Target, NAD(P)H-hydrate epimerase from Planctomycetota (possibly one domain of it): MPRIPANRIRVFDRDAGRLLDAQATSLYGIPGIVLMENAAAGAAEVAMEMVNHNSHIAILCGPGNNGGDGWAMARHLHNAGHEVWIASRTPPRKDSDAFTNAAIAERMGLVIRDAPDRLDNVDLIIDALFGTGLGRDVSGTLLDDIHLINTAGPPVLAVDLPSGMDADTGQPLGVAVRATATATFAGWKKGFLELEALRWTGDIHTIDIGAPLELHERLGSLLPAPQGHGRGD
Starting binder, a 74-residue minibinder: MTKKELKDKFGELYKIDKKLWRKYLKYTYQIEDAEENGDSEEIINSLEEQREEVQKEIEKVEAKMREVAKQIKS

Predicted structure:
Amino acid sequence: MPRIPANRIRVFDRDAGRLLDAQATSLYGIPGIVLMENAAAGAAEVAMEMVNHNSHIAILCGPGNNGGDGWAMARHLHNAGHEVWIASRTPPRKDSDAFTNAAIAERMGLVIRDAPDRLDNVDLIIDALFGTGLGRDVSGTLLDDIHLINTAGPPVLAVDLPSGMDADTGQPLGVAVRATATATFAGWKKGFLELEALRWTGDIHTIDIGAPLELHERLGSLLPAPQGHGRGD
Amino acid sequence: MTKKELKDKFGELYKIDKKLWRKYLKYTYQIEDAEENGDSEEIINSLEEQREEVQKEIEKVEAKMREVAKQIKS
């Protein structure tokens, strides 16, 4: 999927971003798994720019749609010739798009582990743990996994936003993944406007997921004009 | 109905639709939170049932919106 150039990027608060996906399905009939496939294909292209051919890639999938993007990315990266393994502590729910992509990965015989135990021996770590649904401070095994990512050493690609980041404020909810880059979908999270957010997101790549233009216009606001676009004398 | 009356009707339905989608999202966040905390299947299923009832109301409102939109174009 193509990337959205800076002059066409829209900003979505957490609810608006969630409504874009929901209304693409409800009002326009785009199945959620189609949006997930577009998201995963675009994010996989970002991942491939970060590594050499035949690289080793670890993907940490949460149980929700952010993890679903990770499962679909695993297929794309495997097909491109990379050695991929997935950590999944909690499987997706059986009636979800994430489950569909996890089941595909299993049928392909991809390496699936119950937990990440060592991340310093790969060329890239993909953070697909948790997206915009996070509403309170990180705790439990999610906290442990974020610490493991942040101390491992290899570059990190965050899917949609760094796990543990508040999508509206750009601040960690206790702790957040420190990403080398973020492949974010449809537009920027409101929190990405905060200067300090870059220390968590790294380089931001905005992926067009094919949601209708009318939803982008209705729910999002164009990114503020950058400094230096002054009026000439 | 006049074109103005139809556009006003669409606007009223849109306001209702937005409120219903906010309610849908509230349940979605509660479900995701409950899953992260390891809450019981009974709690999660109850939340999913409530969200499904909201989705049924959304479908009714959106069907009306599509019908009004057709009349505006005719």
């Amino acid at each position: 999927m193509p990337r959205i150039p800076a002059n066409r990027i829209r900003v979505f608060d957490r609810d608006a971003g969630r409504l874009l996906d929901a209304q693409a399905t409800s009002l326009y009939g785009i199945p959620g798994i189609v949006l997930m496939e577009n998201a995963a294909a675009g994010a996989a292209e970002v991942a491939m720019e970060m590594v050499n051919h035949n690289s080793h890639i670890a993907i940490l999938c949460g149980p929700g749609n952010n993890g679903g993007d990770g499962w679909a990315m695993a297929r794309h990266l495997h097909n491109a010739g990379h050695e991929v393994w997935i950590a999944s502590r909690t499987p997706p729910r059986k009636d979800s798009d994430a489950f569909t992509n996890a089941a595909i990965a299993e049928r392909m015989g991809l390496v699936i582990r119950d937990a990440p135990d060592r991340l310093d021996n790969v060329d890239l770590i993909i953070d697909a743990l948790f997206g915009t649904g996070l509403g309170r401070d990180v705790s439990g095994t999610l906290l442990d996994d974020i610490h493991l990512i942040n101390t491992a050493g290899p570059p990190v690609l965050a899917v949609d936003l760094p796990s543990g980041m508040d999508a509206d404020t750009g601040q960690p909810l206790g702790v957040a993944v420190r990403a080398t880059a973020t492949a974010t979908f449809a537009g920027w999270k409101k929190g990405f406007l905060e200067l300090e957010a870059l220390r968590w997101t790294g380089d931001i790549h905005t992926i067009d997921i094919g949601a209708p233009l009318e939803l982008h216009e209705r729910l999002g606001s164009l990114l503020p004009a950058p400094q230096g676009h002054g009026r000439g004398d | 109905m006049t074109k103005k009356e139809l556009k006003d009707k669409f606007g009223e339905l849109y306001k209702i639709d937005k409120k219903l989608w906010r309610k849908y999202l509230k349940y979605t966040y509660q479900i995701e939170d409950a899953e992260e905390n390891g809450d019981s299947e009974e709690i999660i299923n109850s939340l999913e049932e409530q969200r499904e009832e909201v989705q049924k109301e959304i479908e009714k409102v959106e069907a009306k919106m599509r019908e009004v939109a057709k009349q505006i174009k005719s």

The structures and the binding outcomes here are all computed from modeled complexes; nothing has been measured. The enzyme helps repair damaged, hydrated forms of NADH and NADPH.

The site combines helical surface with nearby loops. One target helix offers Arg14, Asp15, Arg18, Leu19, Ala22, Gln23, Ser26 and Leu27, so it is charged at one end and mixed greasy and polar further along. Arg218 sits on another helix, while Arg93 and Arg136 sit in loops. That is a lot of positive charge, and the starting binder answers it with acids.

Most of its contacts come from its first helix. Binder Trp21 lies against target Leu19, Ala22, Gln23 and Ser26, and binder Leu25 covers Asp15, Arg18 and Leu19. Binder Tyr29 touches Arg14 and Arg18 and hydrogen-bonds to Asp15. Binder Glu32 pairs with Arg18, Asp33 with Arg136, and Glu35 with Arg93. Binder Tyr14 rests on Arg218. The second helix adds Glu48, paired with Arg93, and Glu62, which hydrogen-bonds to Ser26 and touches Leu27. This starting design is the first reference.

The first round makes the substitution N37Q. Binder Asn37 is on the first helix, where it hydrogen-bonds to target Arg136. The model ranks the variant about level with the reference, which stays as it is. Gln37 still lies against Arg136 but no longer shows the hydrogen bond, while binder Glu32 picks up a contact with Gly133. Since glutamine keeps the amide and only adds length, a near-neutral result is plausible.

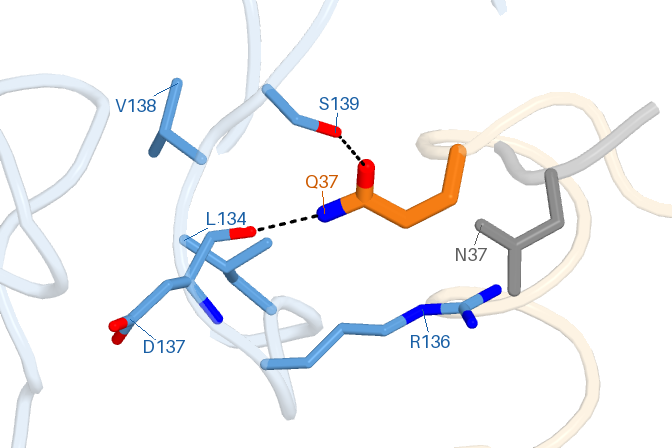
Close-up of N37Q, with the old binder side chain in gray, the new one in orange, and target residues Leu134, Arg136, Asp137, Val138 and Ser139 in blue. In every panel, a dashed line is a polar contact in that particular model; a bond that most other predictions lack is treated as absent in the text.

Next comes R22Y, also on the first helix. Binder Arg22 has no lasting contact with the target. With tyrosine there, the design is more likely to bind, by the model, and it becomes the reference. Tyr22 now covers target Asp15 and Leu19. Elsewhere, binder Asp17 gains a hydrogen bond to Gln23, Tyr14 reaches Gln23 as well, and Glu36 touches Arg136, although Glu35 and Glu48 both lose their salt bridges with Arg93. A likely reason is that an aromatic ring can use the greasy surface of Leu19, where the arginine was idle.

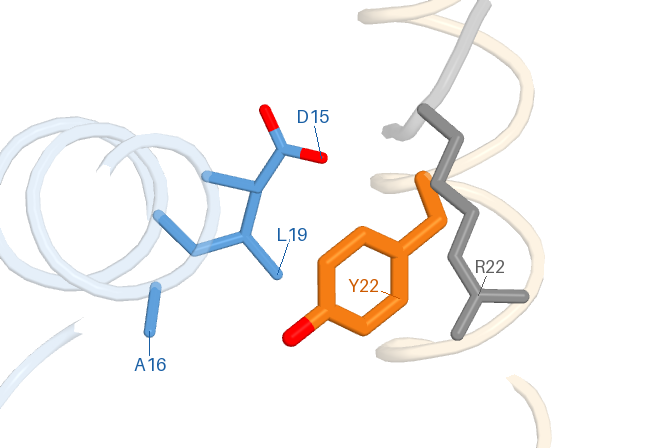
Close-up of R22Y, with target residues Asp15, Ala16 and Leu19.

The following round pairs L25Y with Y29F. In the reference, binder Leu25 covers target Asp15, Arg18 and Leu19, while binder Tyr29 touches Arg14 and Asp15 and hydrogen-bonds to Asp15. The double variant ranks worse, so the reference stands. Tyr25 keeps Arg18, including a hydrogen bond to its backbone, but leaves Asp15 and Leu19. Phe29 touches Leu134 instead of its former partners. Phenylalanine has no hydroxyl, which probably accounts for the lost hydrogen bond to Asp15, but the round can't say which substitution does the harm.

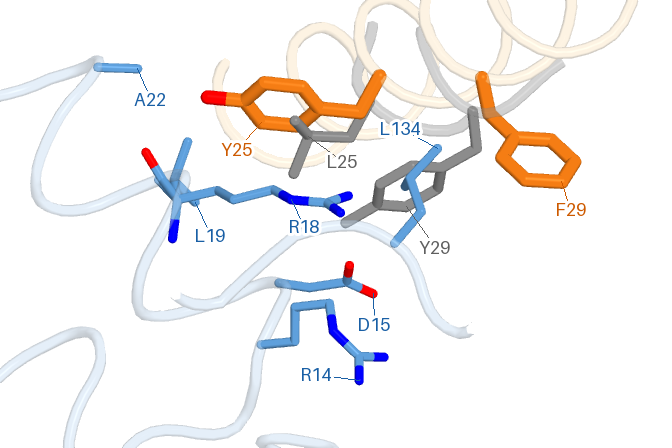
Close-up of L25Y and Y29F, with target residues Arg14, Asp15, Arg18, Leu19, Ala22 and Leu134.

Now Y14M. Binder Tyr14, near the start of the first helix's contact surface, touches target Gln23 and Arg218 and hydrogen-bonds to Gln23. This variant is less likely to bind, by the model, and isn't carried forward. The whole binder moves in the predicted complex, and Met14 ends up without a lasting contact. Binder Asp17 loses its hydrogen bond to Gln23, and Glu62 and Met65 lose contacts with Ser26 and Leu27. Methionine lacks tyrosine's hydroxyl and ring, which may be why this end comes loose.

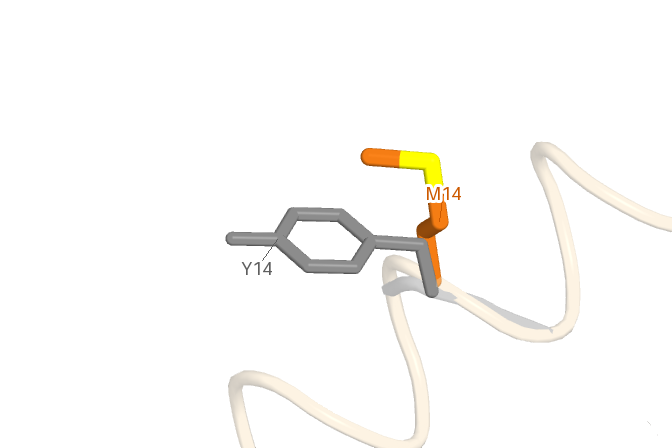
Close-up of Y14M, with the old binder laid onto the new pose; no target residue is close enough to be drawn.

Y14L takes the same tyrosine, with the same contacts to Gln23 and Arg218, and replaces it with a branched aliphatic side chain. It ranks worse than the reference too, and the reference is unchanged. Leu14 makes no steady contact with the target. Like methionine, leucine is greasy but can't replace the side-chain hydrogen bond to Gln23, and that fits both results.

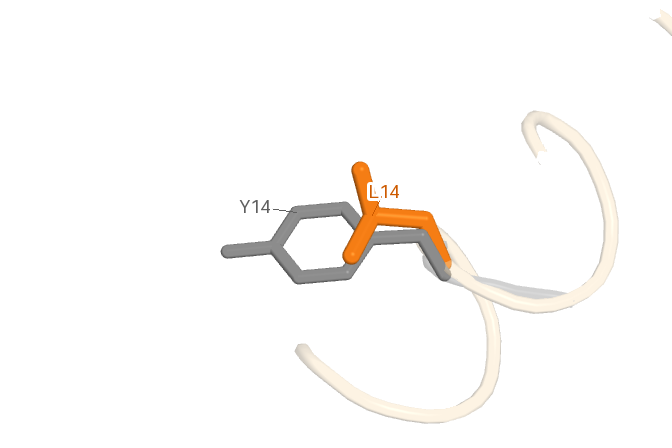
Close-up of Y14L, with the old binder laid onto the new pose; no target residue is close enough to be drawn.

Another round combines Y14M with N37D. Tyr14 is as before, and binder Asn37 now only grazes target Arg136. Again the model puts the variant behind the reference, which is kept. Asp37 does form a salt bridge with Arg136, as opposite charges should, and Met14 this time touches Arg218. But the hydrogen bonds to Gln23 from positions 14 and 17 are gone, as are Leu25's contact with Arg18 and Glu62's with Ser26. The new charge pair apparently doesn't make up for those losses.

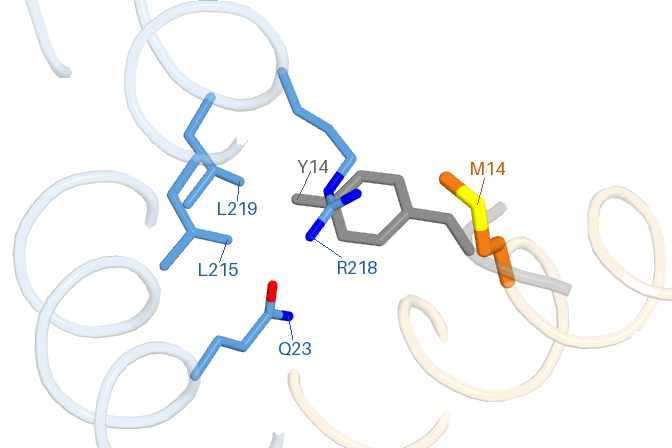
Close-up of Y14M from the round that also carries N37D, with target residues Gln23, Leu215, Arg218 and Leu219.

E36M and N37F come together, toward the far end of the first helix's contact surface. Binder Glu36 forms a salt bridge with target Arg136 and lies against it; neighboring Asn37 just grazes that arginine. The pair ranks better and becomes the new reference. The predicted pose shifts, placing Met36 against Pro63, Phe130 and Leu142, and Phe37 against Leu134, Arg136 and Ser139. Binder Glu35 regains its salt bridge with Arg93, Asp39 forms one with Arg136, and Asp33 now lies against Arg136. Two greasy side chains meeting a largely nonpolar pocket is the likely gain, though the credit can't be split between them.

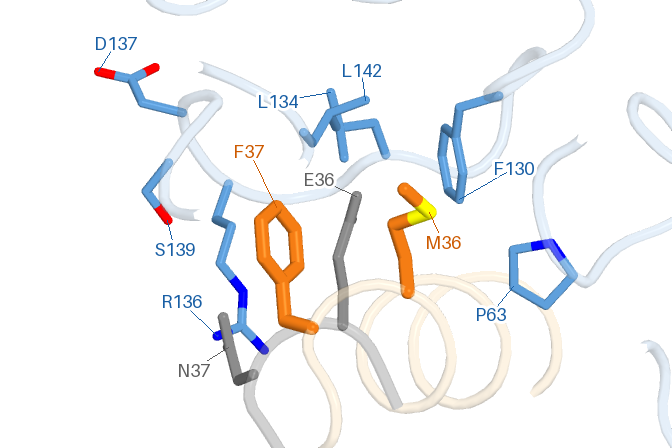
Close-up of E36M and N37F, with the old binder laid onto the new pose and target residues Pro63, Phe130, Leu134, Arg136, Asp137, Ser139 and Leu142.

W21F and L25K are tried together at the middle of the helix. Binder Trp21 covers target Leu19, Ala22 and Gln23; binder Leu25 covers Asp15 and Arg18. This variant ranks far worse, and the reference stays. The model finds no placement it trusts, so there are no new contacts to interpret. A smaller ring at 21 and a positive charge near Arg18 are both plausible problems, but they aren't separated here.

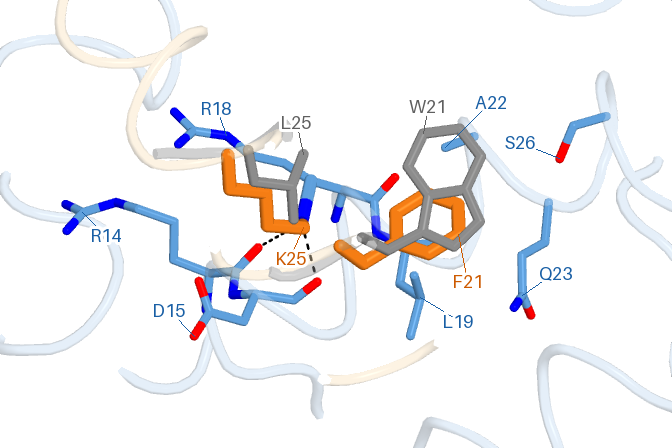
Close-up of W21F and L25K, with target residues Arg14, Asp15, Arg18, Leu19, Ala22, Gln23 and Ser26.

W21L tests the tryptophan alone, starting from the same contacts with Leu19, Ala22 and Gln23. By the model, it is far less likely to bind, and the reference holds. Leu21 still reaches Leu19 and Gln23 but not Ala22. Leucine is greasy yet much smaller, so lost aromatic surface is the probable cause.

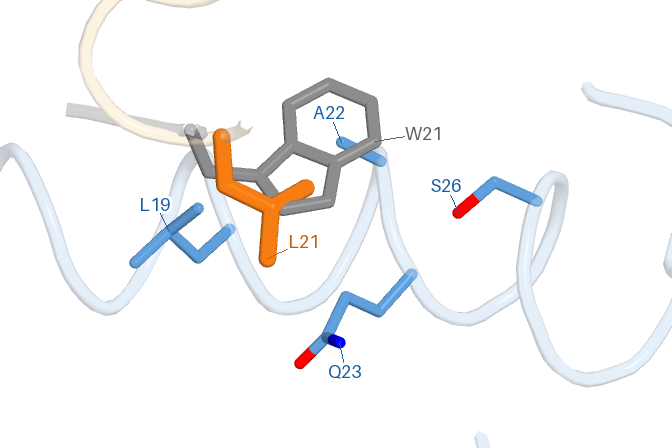
Close-up of W21L, with target residues Leu19, Ala22, Gln23 and Ser26.

K18R keeps the positive charge at a position where binder Lys18 has only a marginal contact with target Leu19. The variant ranks worse and is dropped. Arg18 of the binder has no steady contact, and neighboring Asp17 loses its hydrogen bond to Gln23. That loss may contribute, but the contacts don't clearly explain why such a similar side chain should cause it.

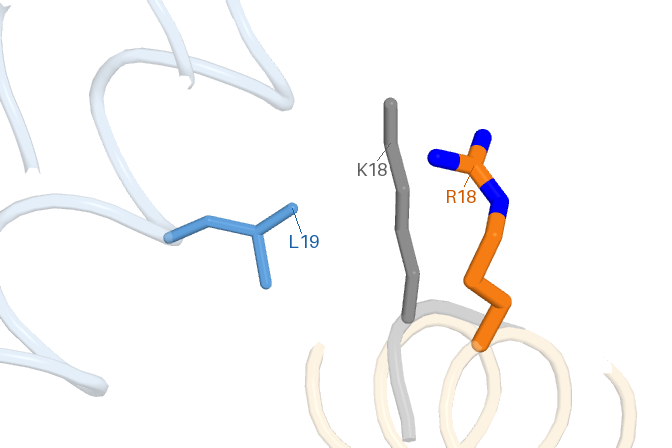
Close-up of K18R, with target residue Leu19.

E32N removes a charge. Binder Glu32 forms a salt bridge with target Arg18. Without it, the design is less likely to bind, by the model, so the glutamate stays in the reference. Asn32 makes only a slight contact with Gly133. Binder Glu35 also loses Arg93, and Met36 loses Pro63 and Phe130. A neutral side chain can't form the salt bridge, which is the simplest explanation.

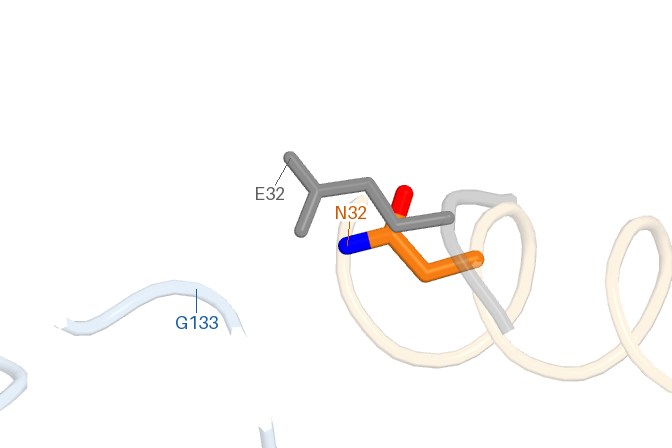
Close-up of E32N, with the old binder laid onto the new pose and target residue Gly133.

E32K goes further at the same position, reversing the charge that pairs with Arg18. It also ranks worse, and the reference doesn't change. Lys32 just brushes Gly133. Binder Phe10 gains a contact with Arg218, but Asp33 no longer lies against Arg136, Glu35 loses Arg93, and Met36 loses Pro63. Lysine would be expected to repel Arg18 rather than pair with it.

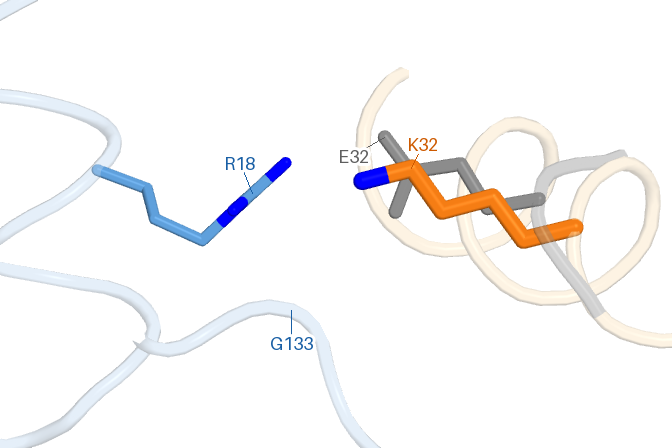
Close-up of E32K, with the old binder laid onto the new pose and target residues Arg18 and Gly133.

W21R and D33L are the next pair. Trp21 has the contacts already described, while the side chain of binder Asp33 hydrogen-bonds to the backbone of target Gly135 and Arg136 and forms a salt bridge with Arg136. The variant ranks far worse, leaving the reference in place. Once more the predicted placement is too uncertain to read contacts from. Losing a large aromatic and an acid in one step fits the drop, but the blame can't be divided.

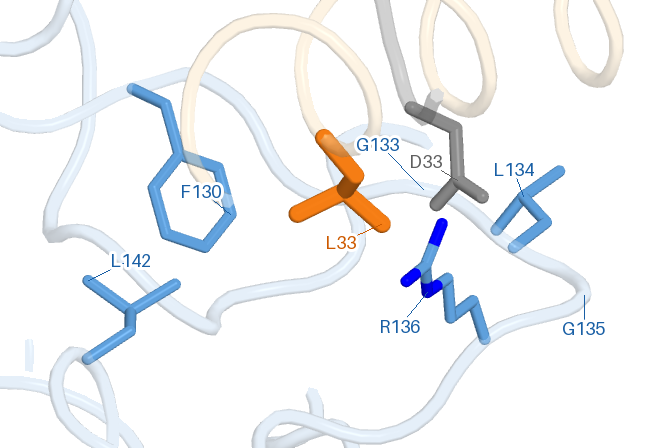
Close-up of D33L from the round that also carries W21R, with target residues Phe130, Gly133, Leu134, Gly135, Arg136 and Leu142.

D17E keeps the acid and lengthens it. Binder Asp17 hydrogen-bonds to target Gln23. The longer version is less likely to bind, by the model, and the aspartate is retained. Glu17 has no lasting contact; Tyr14 loses Arg218, and Asp39 loses its salt bridge with Arg136. The added length probably doesn't suit the hydrogen bond to Gln23.

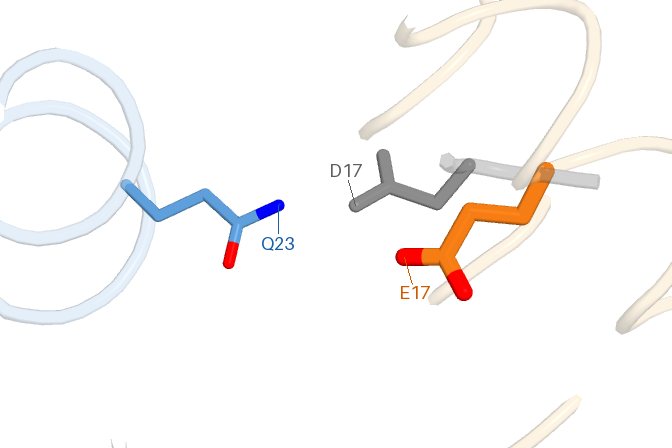
Close-up of D17E, with target residue Gln23.

D17Y is then combined with M36E. Asp17 again starts with its hydrogen bond to Gln23, and binder Met36 with its contacts to Pro63, Phe130 and Leu142. The double variant ranks far worse, and the reference is kept. Tyr17 makes only faint contact with Gln23 and Leu27, Glu36 retains Phe130 alone, and Tyr14 loses Arg218. A charged side chain is a poor match for the nonpolar pocket around 36, though position 17 may matter just as much.

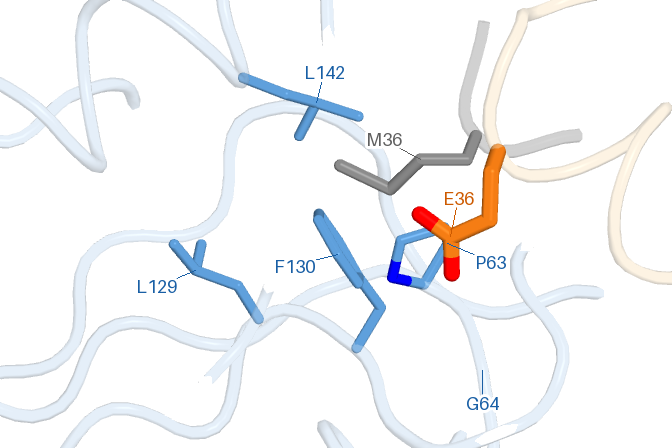
Close-up of M36E from the round that also carries D17Y, with target residues Pro63, Gly64, Leu129, Phe130 and Leu142.

D33E makes another acid longer by one carbon. Binder Asp33 has its side-chain hydrogen bonds to the backbone of Gly135 and Arg136, plus the salt bridge with Arg136. This variant is far more likely to bind, by the model, and becomes the reference. Glu33 keeps those hydrogen bonds and adds contact with Phe130. Binder Tyr29 gains Gly133 and Glu32 gains Phe130, while the salt bridges to Arg136 from positions 33 and 39 are no longer seen. The extra reach may help, but the contacts only partly explain so large a change.

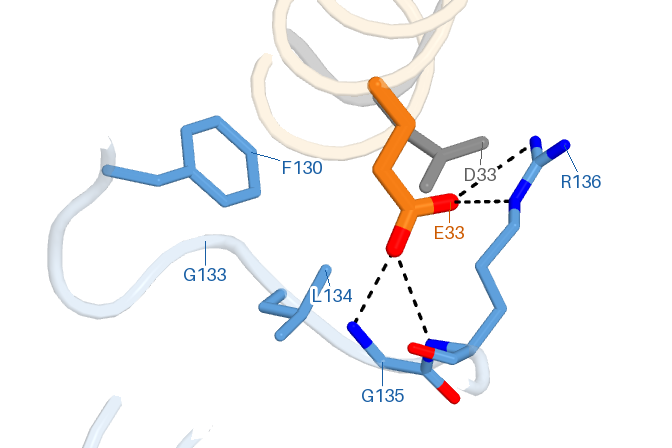
Close-up of D33E, with target residues Phe130, Gly133, Leu134, Gly135 and Arg136.

That last reference is the best design overall. It carries R22Y, E36M, N37F and D33E, and it ranks far better than the starting binder, with a predicted interface the model is confident in.

Best design: MTKKELKDKFGELYKIDKKLWYKYLKYTYQIEEAEMFGDSEEIINSLEEQREEVQKEIEKVEAKMREVAKQIKS

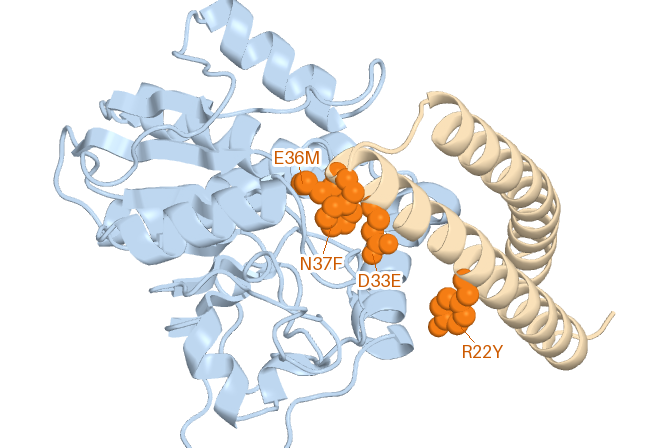
The whole final complex, with the target in pale blue, the binder in pale orange, and the side chains that differ from the start as orange spheres.

So what does this target want? Along the helix carrying Leu19, Ala22 and Gln23, the predictions favor large aromatics on the binder: tryptophan at 21, and tyrosine at 22 and 14. Leucine at 21 is heavily penalized, and at 14 neither leucine nor methionine replaces the tyrosine. Aspartate at 17 suits Gln23 better than glutamate does.

Facing Arg18, position 32 needs a negative charge; both a neutral and a positive side chain do worse. At 33 the predictions strongly favor glutamate over aspartate, so the length of an acid matters as well as its charge, and the better length differs between 17 and 33.

Near Pro63, Phe130, Leu134 and Leu142, methionine at 36 and phenylalanine at 37 are favored as a pair. Keeping Leu25 and Tyr29 looks sensible, but they were changed only alongside other residues, so their individual weight is uncertain. The acids at 35, 48 and 62 have useful predicted contacts but were never varied. The main things to avoid are shrinking the aromatics, placing positive charge opposite Arg18, and assuming that one new salt bridge will pay for lost contacts elsewhere.